User: The target is the Fido domain of the protein adenylyltransferase Fic from Nematostella vectensis. The site spans helices and neighbouring loops, and the binder is an antibody Fv.

Target sequence: ITIDDIIEIHRRVLGHAHPLEAGRYRSTQVFVSDHVPPAPEDLEKQMNAFNDWLLSKDPEILHPIEFAALSHYKLVYIHPFTDGNGRTARLLMNAILMRAGFPPVIIRFQDRHDYYEYLNQANHGDIRPFIRFVAR

Starting design: VH: QVQLVQSGAEVKKPGSSVKVSCKASGGTFSKYPIHWVRQAPGQGLEWMGEIIRKYDMIDYNQRFKGRVTITADESTSTAYMELSSLRSEDTAVYYCARMNFYRSEIASVIWGQGTLVTVSS VL: DIVMTQTPLSLSVTPGQPASISCRSSQSLVNSHGVNALHWYLQKPGQSPQLLIYEASNRASGVPDRFSGSGSGTDFTLKISRVEAEDVGVYYCMQSLELPLTFGQGTKLEIK

Predicted starting complex, target first:
């Protein structure tokens, strides 16, 4: 899984609705609640570091479920696109899970409040609830 | 304090579309579900859909068979609901509502003032 | 869809007297955390709805303690211990367990 795969996923997520934005990093600063994602001029560096992290993971050291959860979280934290970051991150997470032989995570409506809560806790330094949510 | 301010009343012809805006002020917008609920004259409340901009989650009531499109612009803290192929039975007051039932927070629900959409020939 | 049934659909109450409104769901509203996903709103004449009770029994901020909610599973009750003139309007229950979110038909409360 690489940055090019992430960009291709994003193209498929937005290609019909927003063809000029699909597969392109945002050019504007955004603010997501109390989170300030990287400045537009830093996005390429942050995404390249994320790509290096994606390529460096040893499944003997990092369990595939943890890898999938962390990959989802890191992508939404960087928030590289104008729109479609959440859908792209969910597809990325499930691609990692399925490649490792696990079923995809389906976020039922009754589980969505937990999904949001656990991602918020990850933004404040505790990713463990989100990892457990993915492991279910 | 957080307020939701909606666009003004509209009169539309059957077959056209309407796009209602809902601007949040005085607080955080993107992490909370923004719901759209309508109320036909003398009738009850009907849920149309929701969006959570921060997590890129959008859901629709299937009763509308793809006629509803819900979007949000984080930079202006504004949500939009567009209803296409309008019929006379779509005449209603359209509300947006920000709902907060997160377990780590005090529950709150904030409603916009409503937007009357009248569909007549 | 979860069907929400309110009774009565209309109430006429002498000021200072109690009122009680029932809401029944077509299936249990208990979520995976043991919480009832059932909420009560009041829509005063000419106004938007406002949250009264969330999760069956919790009063929303600023709601007088004469309002109380009870019930679990499929049967829920909103009670007003002493009705006041400002309580006039239409009361709705709403479930948030699953999509689509659904409301009861509403109960119109009037003063005699």
């Amino acid at each position: 899984i690489t940055i090019d795969d992430i960009i291709e996923i994003h193209r498929r997520v937005l290609g019909h609705a927003h063809p000029l934005e699909a597969g392109r990093y945002r050019s504007t600063q955004v603010f997501v609640s109390d989170h300030v994602p990287p400045a537009p001029e830093d996005l390429e560096k942050q995404m390249n570091a994320f790509n290096d992290w994606l390529l460096s993971k040893d499944p003997e050291i990092l369990h595939p479920i943890e890898f999938a959860a962390l990959s989802h979280y890191k992508l939404v934290y960087i928030h590289p696109f104008t729109d479609g970051n959440g859908r792209t991150a969910r597809l990325l997470m499930n691609a990692i899970l399925m490649r490792a032989g696990f079923p995809p995570v389906i976020i039922r409506f009754q589980d969505r409040h937990d999904y949001y809560e656990y991602l918020n806790q990850a933004n404040h330094g505790d990713i463990r609830p989100f990892i457990r949510f993915v492991a279910r | 304090q957080v307020q939701l301010v909606q666009s003004g009343a509209e009169v539309k012809k059957p077959g056209s579309s309407v796009k209602v805006s809902c601007k949040a002020s005085g607080g955080t917008f993107s992490k909370y579900p923004i719901h759209w609920v309508r109320q036909a004259p003398g009738q009850g409340l009907e849920w149309m859909g929701e969006i959570i901009r921060k997590y890129d989650m959008i859901d629709y009531n299937q009763r509308f068979k793809g006629r509803v499109t819900i979007t949000a612009d984080e930079s202006t803290s504004t949500a939009y609901m567009e209803l296409s192929s309008l019929r006379s039975e779509d005449t209603a007051v359209y509300y947006c509502a920000r709902m907060n039932f997160y377990r780590s927070e005090i529950a709150s629900v904030i409603w916009g003032q409503g937007t009357l959409v009248t569909v007549s020939s | 869809d979860i069907v929400m049934t309110q009774t009565p659909l209309s109430l006429s109450v002498t000021p200072g007297q109690p009122a009680s409104i029932s809401c029944r769901s077509s299936q249990s509203l208990v979520n995976s955390h043991g919480v009832n996903a059932l909420h009560w709103y009041l829509q005063k004449p000419g106004q938007s709805p406002q949250l009264l009770i969330y999760e069956a029994s919790n009063r929303a901020s600023g709601v007088p303690d004469r309002f109380s909610g009870s019930g679990s599973g499929t049967d829920f009750t909103l009670k007003i211990s002493r009705v006041e003139a400002e309580d006039v309007g239409v009361y709705y229950c709403m479930q948030s367990l699953e999509l689509p979110l659904t409301f009861g038909q509403g109960t119109k409360l009037e003063i005699k």

Model: Every structure and binding verdict here is a computed prediction, not a measurement. H: and L: mark the binder's heavy and light chains, and unprefixed residues belong to the target. Numbering runs sequentially along each chain.

User: The start has no reliable docking, so its contacts are unknown. Does H:I52->L, in CDR-H2, improve affinity?

Model: No, predicted affinity is steady. Exchanging these similar hydrophobic side chains leaves the placement uncertain, and the start remains the running best.

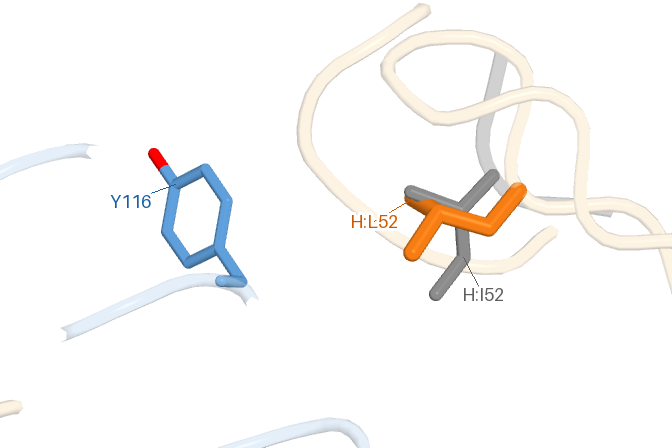
H:I52->L near Y116, with the old side chain gray, the new one orange and the target blue. The close-ups each come from a single predicted structure, whose polar contacts are dashed; the description keeps to bonds found in a majority of the models.

User: How is binding affected by H:S30->G + H:R53->L, in CDR-H1 and CDR-H2?

Model: Probably negatively, the prediction suggests. There is still no dependable complex from which to read a cause.

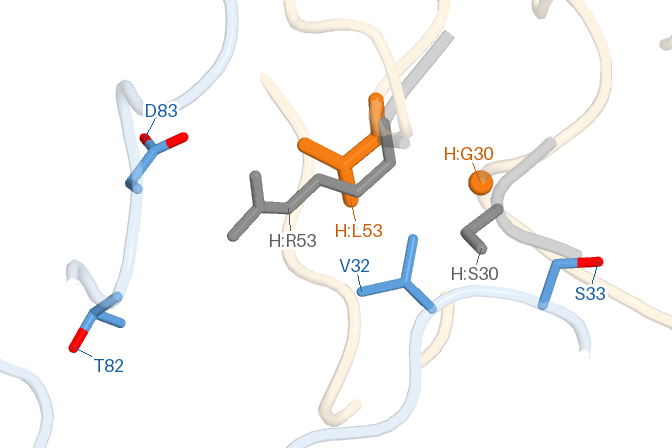
H:S30->G and H:R53->L, with V32, S33, T82 and D83.

User: Will H:Y55->L + H:Y102->L + L:S32->R, in CDR-H2, CDR-H3 and CDR-L1, let the binder engage more strongly?

Model: Yes, far more strongly in the model, making this the running best. A defined interface appears. H:L55 rests against Y115 and Y116, and its backbone hydrogen-bonds to R90. H:L102 meets H113, Y116 and E117, while L:R32 forms a salt bridge with D111, though near positive R136. Leucine may fit where tyrosine is too bulky, but no single mutation can take the credit.

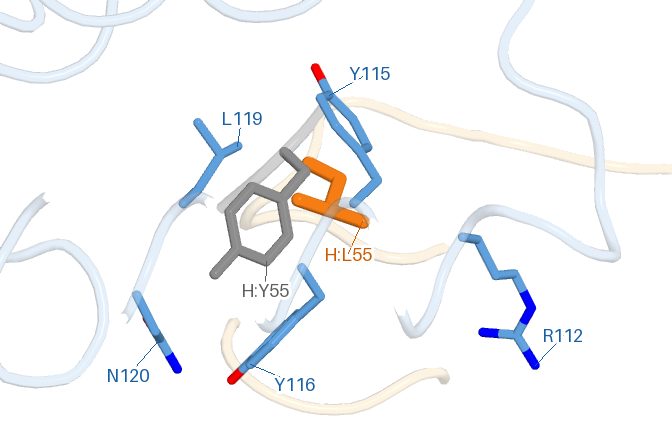
H:Y55->L, with R112, Y115 and Y116.

User: Besides those contacts, H:S104 in CDR-H3 hydrogen-bonds to E117. Is H:L55->G + H:S104->T + L:R32->N beneficial, detrimental or neutral?

Model: Severely detrimental, as predicted. The binder no longer docks convincingly. Losing leucine's fit against the two target tyrosines is a plausible cause, although the other mutations may contribute.

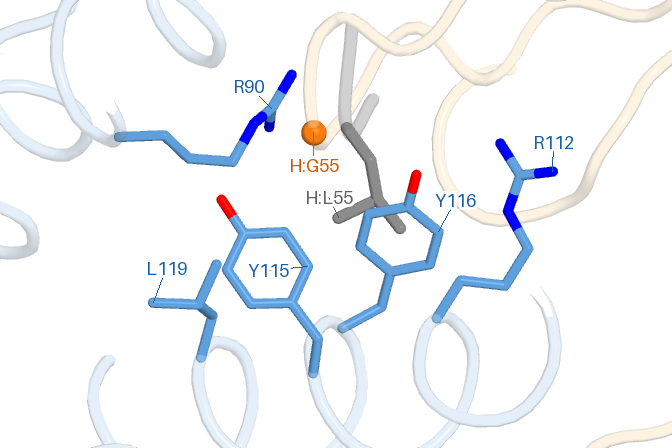
H:L55->G, with R90, R112, Y115 and Y116.

User: H:I52 lies against R112, and L:S96 in CDR-L3 grazes F109. Does H:I52->D + L:S96->A improve affinity?

Model: Yes, predicted affinity improves, and both mutations join the running best. H:D52 has no lasting target contact, and L:A96 still only grazes F109. Nearby, H:L55 gains R112 and H:M57 gains R90 and I107, while H:K31 releases Y116 and H:K54 releases S33. CDR-H2 may settle better, with an acid suiting the surroundings of R112, but the two mutations' effects are not separated.

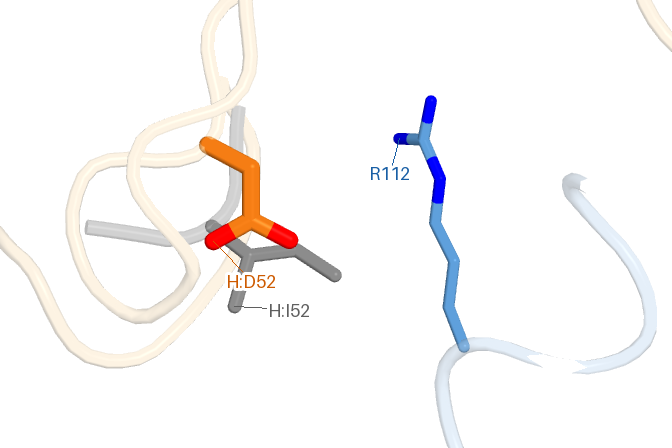
H:I52->D beside R112.

User: H:I106 in CDR-H3 has no stable target contact. L:R32 pairs with D111 and hydrogen-bonds through its backbone to Q110, close to R108 and R136. How is binding affected by H:I106->K + L:R32->N?

Model: It isn't, really, in the prediction, so neither is kept. L:N32 retains the Q110 bond and hydrogen-bonds to D111 and D114, while CDR-H3 adds contacts with H113 and Y116. New hydrogen bonds and less repulsion may offset the lost salt bridge.

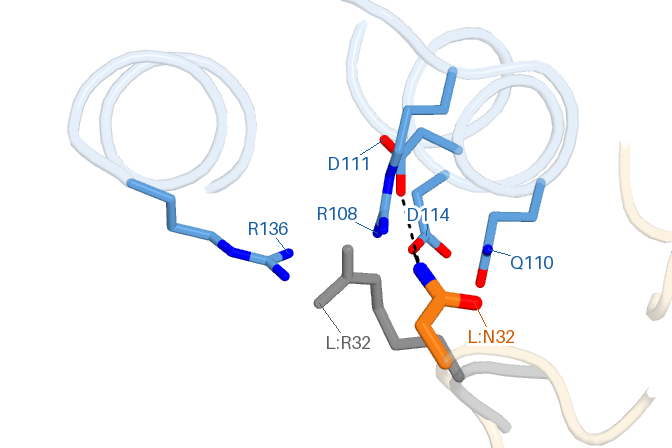
L:R32->N, with R108, Q110, D111, D114 and R136.

User: H:D56 forms a salt bridge with R87 and hydrogen-bonds to the backbone of G86 and R87. H:L102 touches H113, and L:L97 touches Q110. Will H:D56->Y + H:L102->S + L:L97->K make the binder engage more strongly?

Model: No, it is expected to engage far less strongly, with no credible docking. A small carboxylate suits backbone NH groups beside an arginine, and tyrosine probably cannot take that role. The other two mutations also remove leucines from the interface, so the blame may be shared.

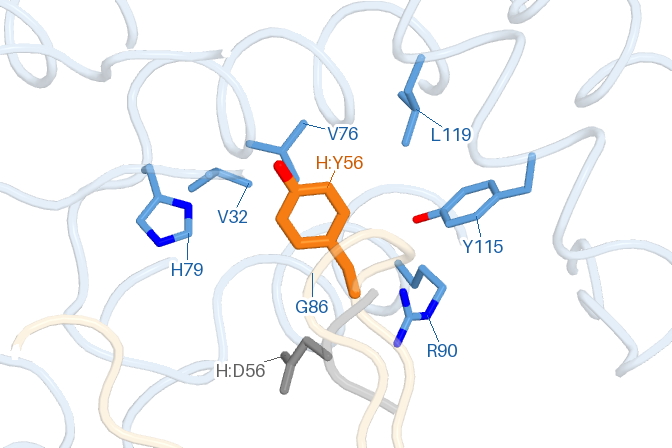
H:D56->Y, with H79, G86, R90 and Y115.

User: L:L99 in CDR-L3 sits against F109. Choose one label for L:L99->Y: beneficial, detrimental or neutral.

Model: Detrimental, by prediction. Tyrosine reaches both R108 and F109, and H:H35 and H:R103 gain contacts. However, H:M57 loses R90 and Y115, and a salt bridge to R112 passes from H:D59 to H:D52. The larger ring may shift the binder at CDR-H2's expense.

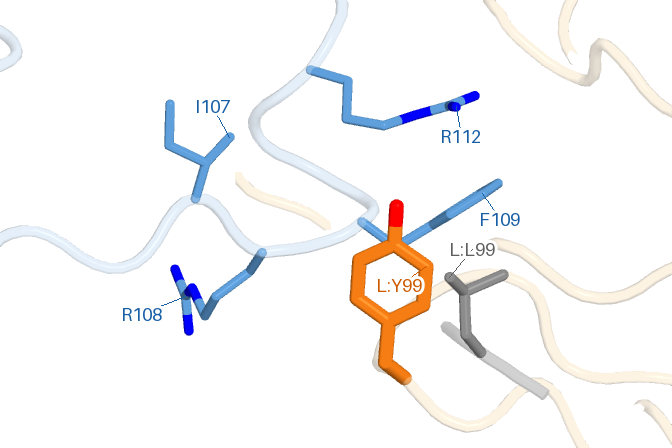
L:L99->Y, with I107, R108, F109 and R112.

User: H:L55 nestles among R112, Y115 and Y116, with L:L99 still on F109. Does H:L55->Y + L:L99->Q improve affinity?

Model: No, predicted affinity drops sharply, and the placement becomes uncertain. Tyrosine at H:55 also occurs in the poorly docked start, which suggests crowding, while polar glutamine may be a poor partner for F109.

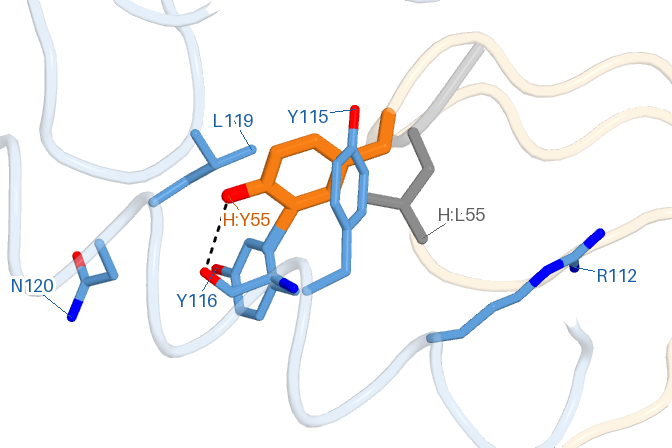
H:L55->Y, with R112, Y115, Y116 and L119.

User: H:P33 in CDR-H1 makes no consistent target contact. How is binding affected by H:P33->G?

Model: Hardly at all in the model, so proline stays. Glycine makes no consistent contact either. H:H35 picks up F109, and L:E98 bonds with R108 and Q110, but these additions bring no clear benefit.

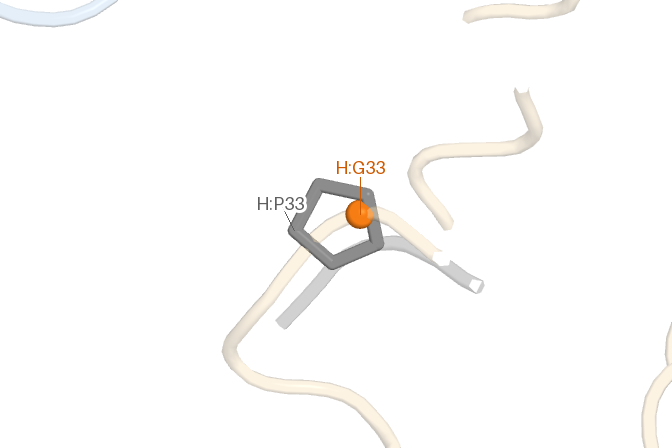
H:P33->G, with no target residue close enough to draw.

User: L:A96 brushes F109, while L:L99 and L:L101 press against it. Will L:A96->M + L:L99->F + L:L101->F let the binder engage more strongly?

Model: No, less strongly, as modelled. Both new rings meet F109, and L:F99 also reaches R112, while L:M96 remains marginal. Salt bridges form elsewhere with R112 and D114, but L:H33 loses D114 and L:L97 loses Q110. As with tyrosine at L:99, extra bulk around F109 may displace neighbouring contacts.

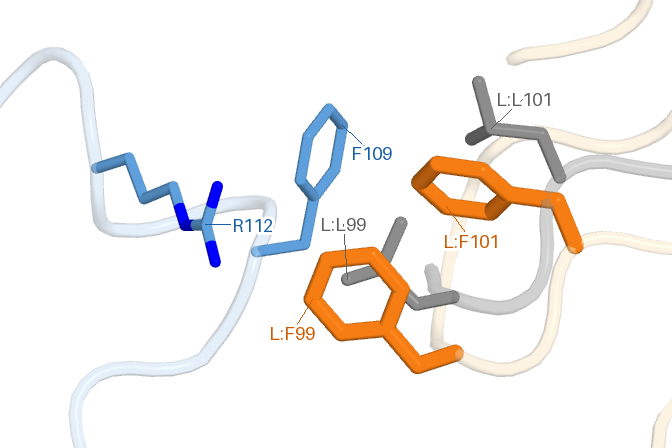
L:L99->F and L:L101->F, with F109 and R112.

User: H:R53 pairs with D83, H:M57 lies against R90, I107, R112 and Y115, and L:A96 skims F109. Is H:R53->L + H:M57->F + L:A96->N beneficial, detrimental or neutral?

Model: Neutral in the prediction, so the running best stands. H:L53 gives up the salt bridge, H:F57 keeps methionine's partners, and L:N96 still skims F109. The D83 pairing seems dispensable, though new bonds from H:R103 to H113 and L:R32 to D114 may mask a cost.

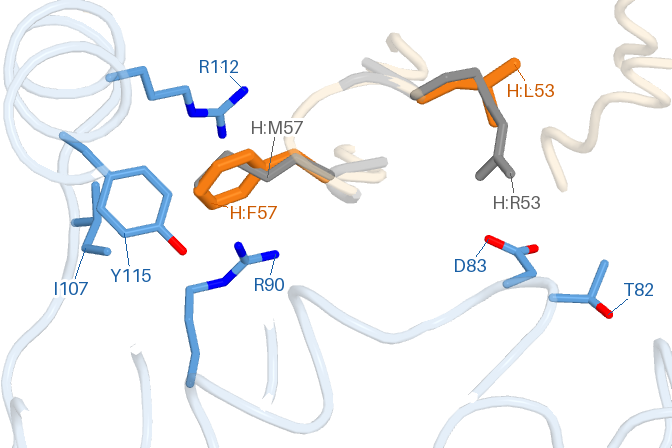
H:R53->L and H:M57->F, with D83, R90, I107, R112 and Y115.

User: H:K54 in CDR-H2 leans on Y116. Does H:K54->L improve affinity?

Model: Yes, computed affinity improves, and this becomes the running best. Leucine touches the same Y116, so the gain probably comes from the kind of contact. It offers the ring a nonpolar surface and removes a positive charge from beside an arginine-rich site.

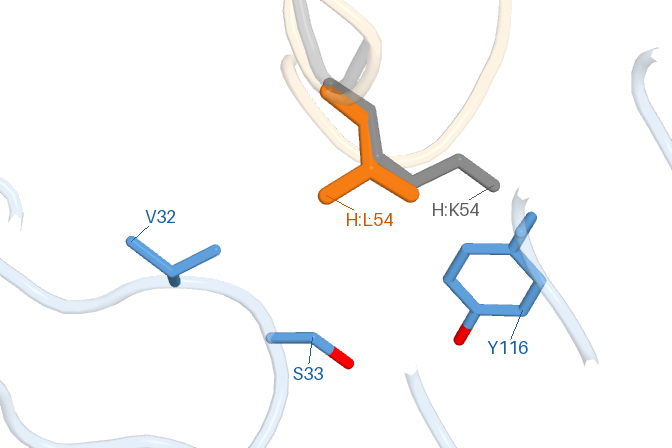
H:K54->L, with V32, S33 and Y116.

User: H:L54 now contacts Y116, H:S108 in CDR-H3 has no steady partner on the target, and L:A96 just reaches F109. How is binding affected by H:L54->K + H:S108->D + L:A96->S?

Model: Negatively, according to the model. Contacts at these positions stay much the same, although the heavy chain gains a few elsewhere and CDR-L1 loses some. Restoring lysine undoes a favorable mutation and probably explains at least part of the decline.

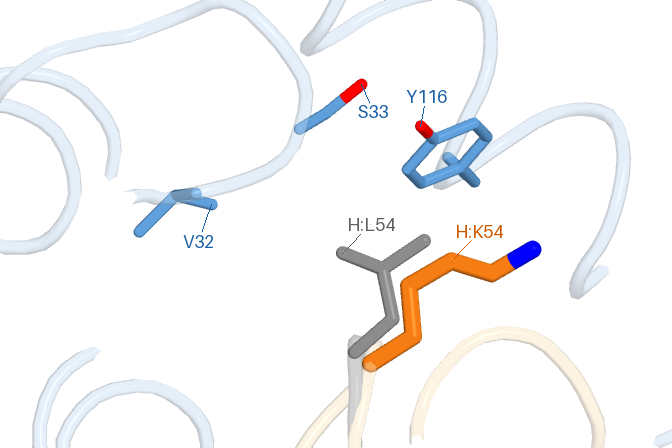
H:L54->K, with V32, S33 and Y116.

User: L:L97 in CDR-L3 rests on Q110. Will L:L97->Y let the binder engage more strongly?

Model: No, about as strongly by prediction, so leucine stays. Tyrosine keeps the Q110 contact, while H:L102 gains Y116 and H:R103 pairs with D114. This position seems to have room for a ring without rewarding it.

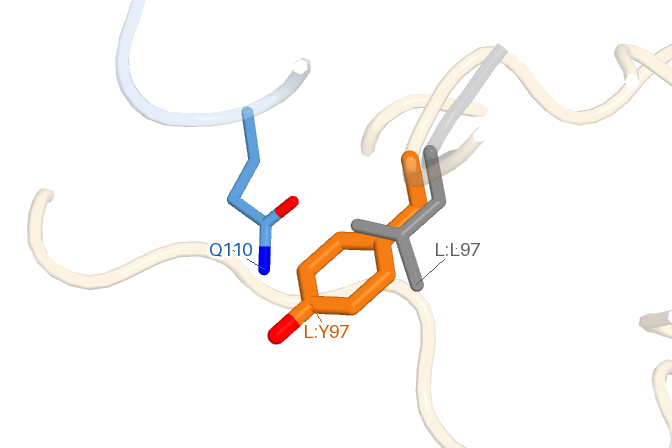
L:L97->Y beside Q110.

User: H:L102 touches H113, and L:V35 in CDR-L1 has no persistent target contact. Is H:L102->R + L:V35->I beneficial, detrimental or neutral?

Model: Neutral, as computed, and neither is kept. H:R102 lies against H113 and Y116, while L:I35 gains no partner. H:L54 also reaches V32, and H:R103 hydrogen-bonds to H113. Arginine's long aliphatic stem may stand in for leucine.

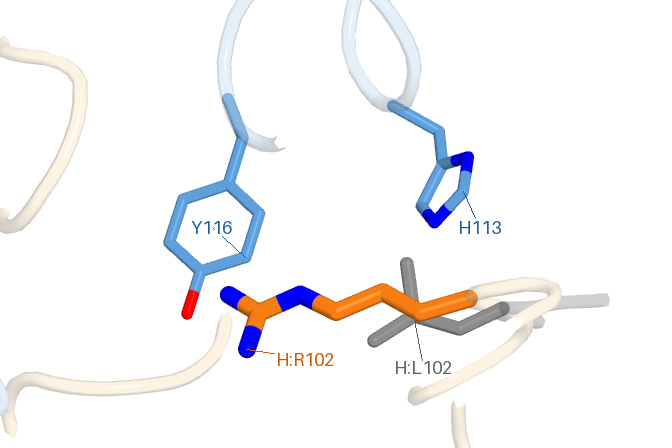
H:L102->R, with H113 and Y116.

User: Which design is best overall?

Model: The one carrying H:I52->D + H:K54->L + H:Y55->L + H:Y102->L + L:S32->R + L:S96->A. It has a confidently modelled interface and is predicted to bind far better than the start.

Its sequence: VH: QVQLVQSGAEVKKPGSSVKVSCKASGGTFSKYPIHWVRQAPGQGLEWMGEIDRLLDMIDYNQRFKGRVTITADESTSTAYMELSSLRSEDTAVYYCARMNFLRSEIASVIWGQGTLVTVSS VL: DIVMTQTPLSLSVTPGQPASISCRSSQSLVNRHGVNALHWYLQKPGQSPQLLIYEASNRASGVPDRFSGSGSGTDFTLKISRVEAEDVGVYYCMQALELPLTFGQGTKLEIK

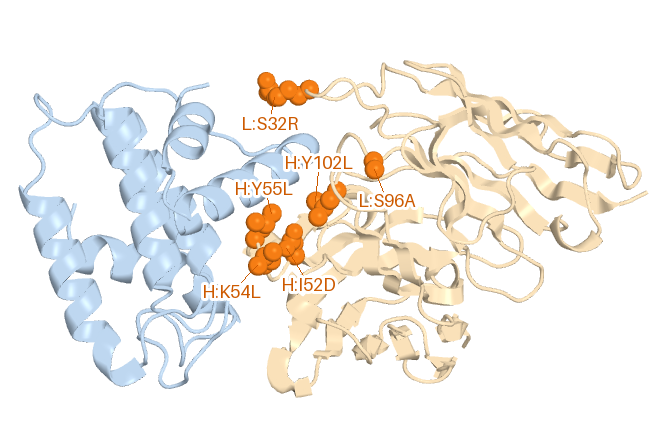
The whole final complex, with the target pale blue, the binder pale orange and side chains that differ from the start as orange spheres.

User: What does this target want from a binder?

Model: The predictions favor an interface led by CDR-H2, combining hydrophobic packing with acids that meet the target's arginines. Leucines at H:54 and H:55 cover Y116, the latter also Y115, and methionine or phenylalanine at H:57 reaches I107. H:D56 holds R87 and the adjacent backbone, while H:E50 and H:D59 pair with R112. Aspartate at H:52 together with alanine at L:96 is also favored.

On the light chain, leucines at L:99 and L:101 suit F109, and polar side chains at L:32 and L:33 meet D111 and D114. There appears to be latitude for asparagine at L:32, tyrosine at L:97, leucine at H:53 and arginine at H:102.

Single mutations argue against lysine at H:54 and tyrosine at L:99. Combined mutations caution, less specifically, against glycine or tyrosine at H:55, tyrosine at H:56, glutamine at L:99 and several bulky side chains crowded around F109.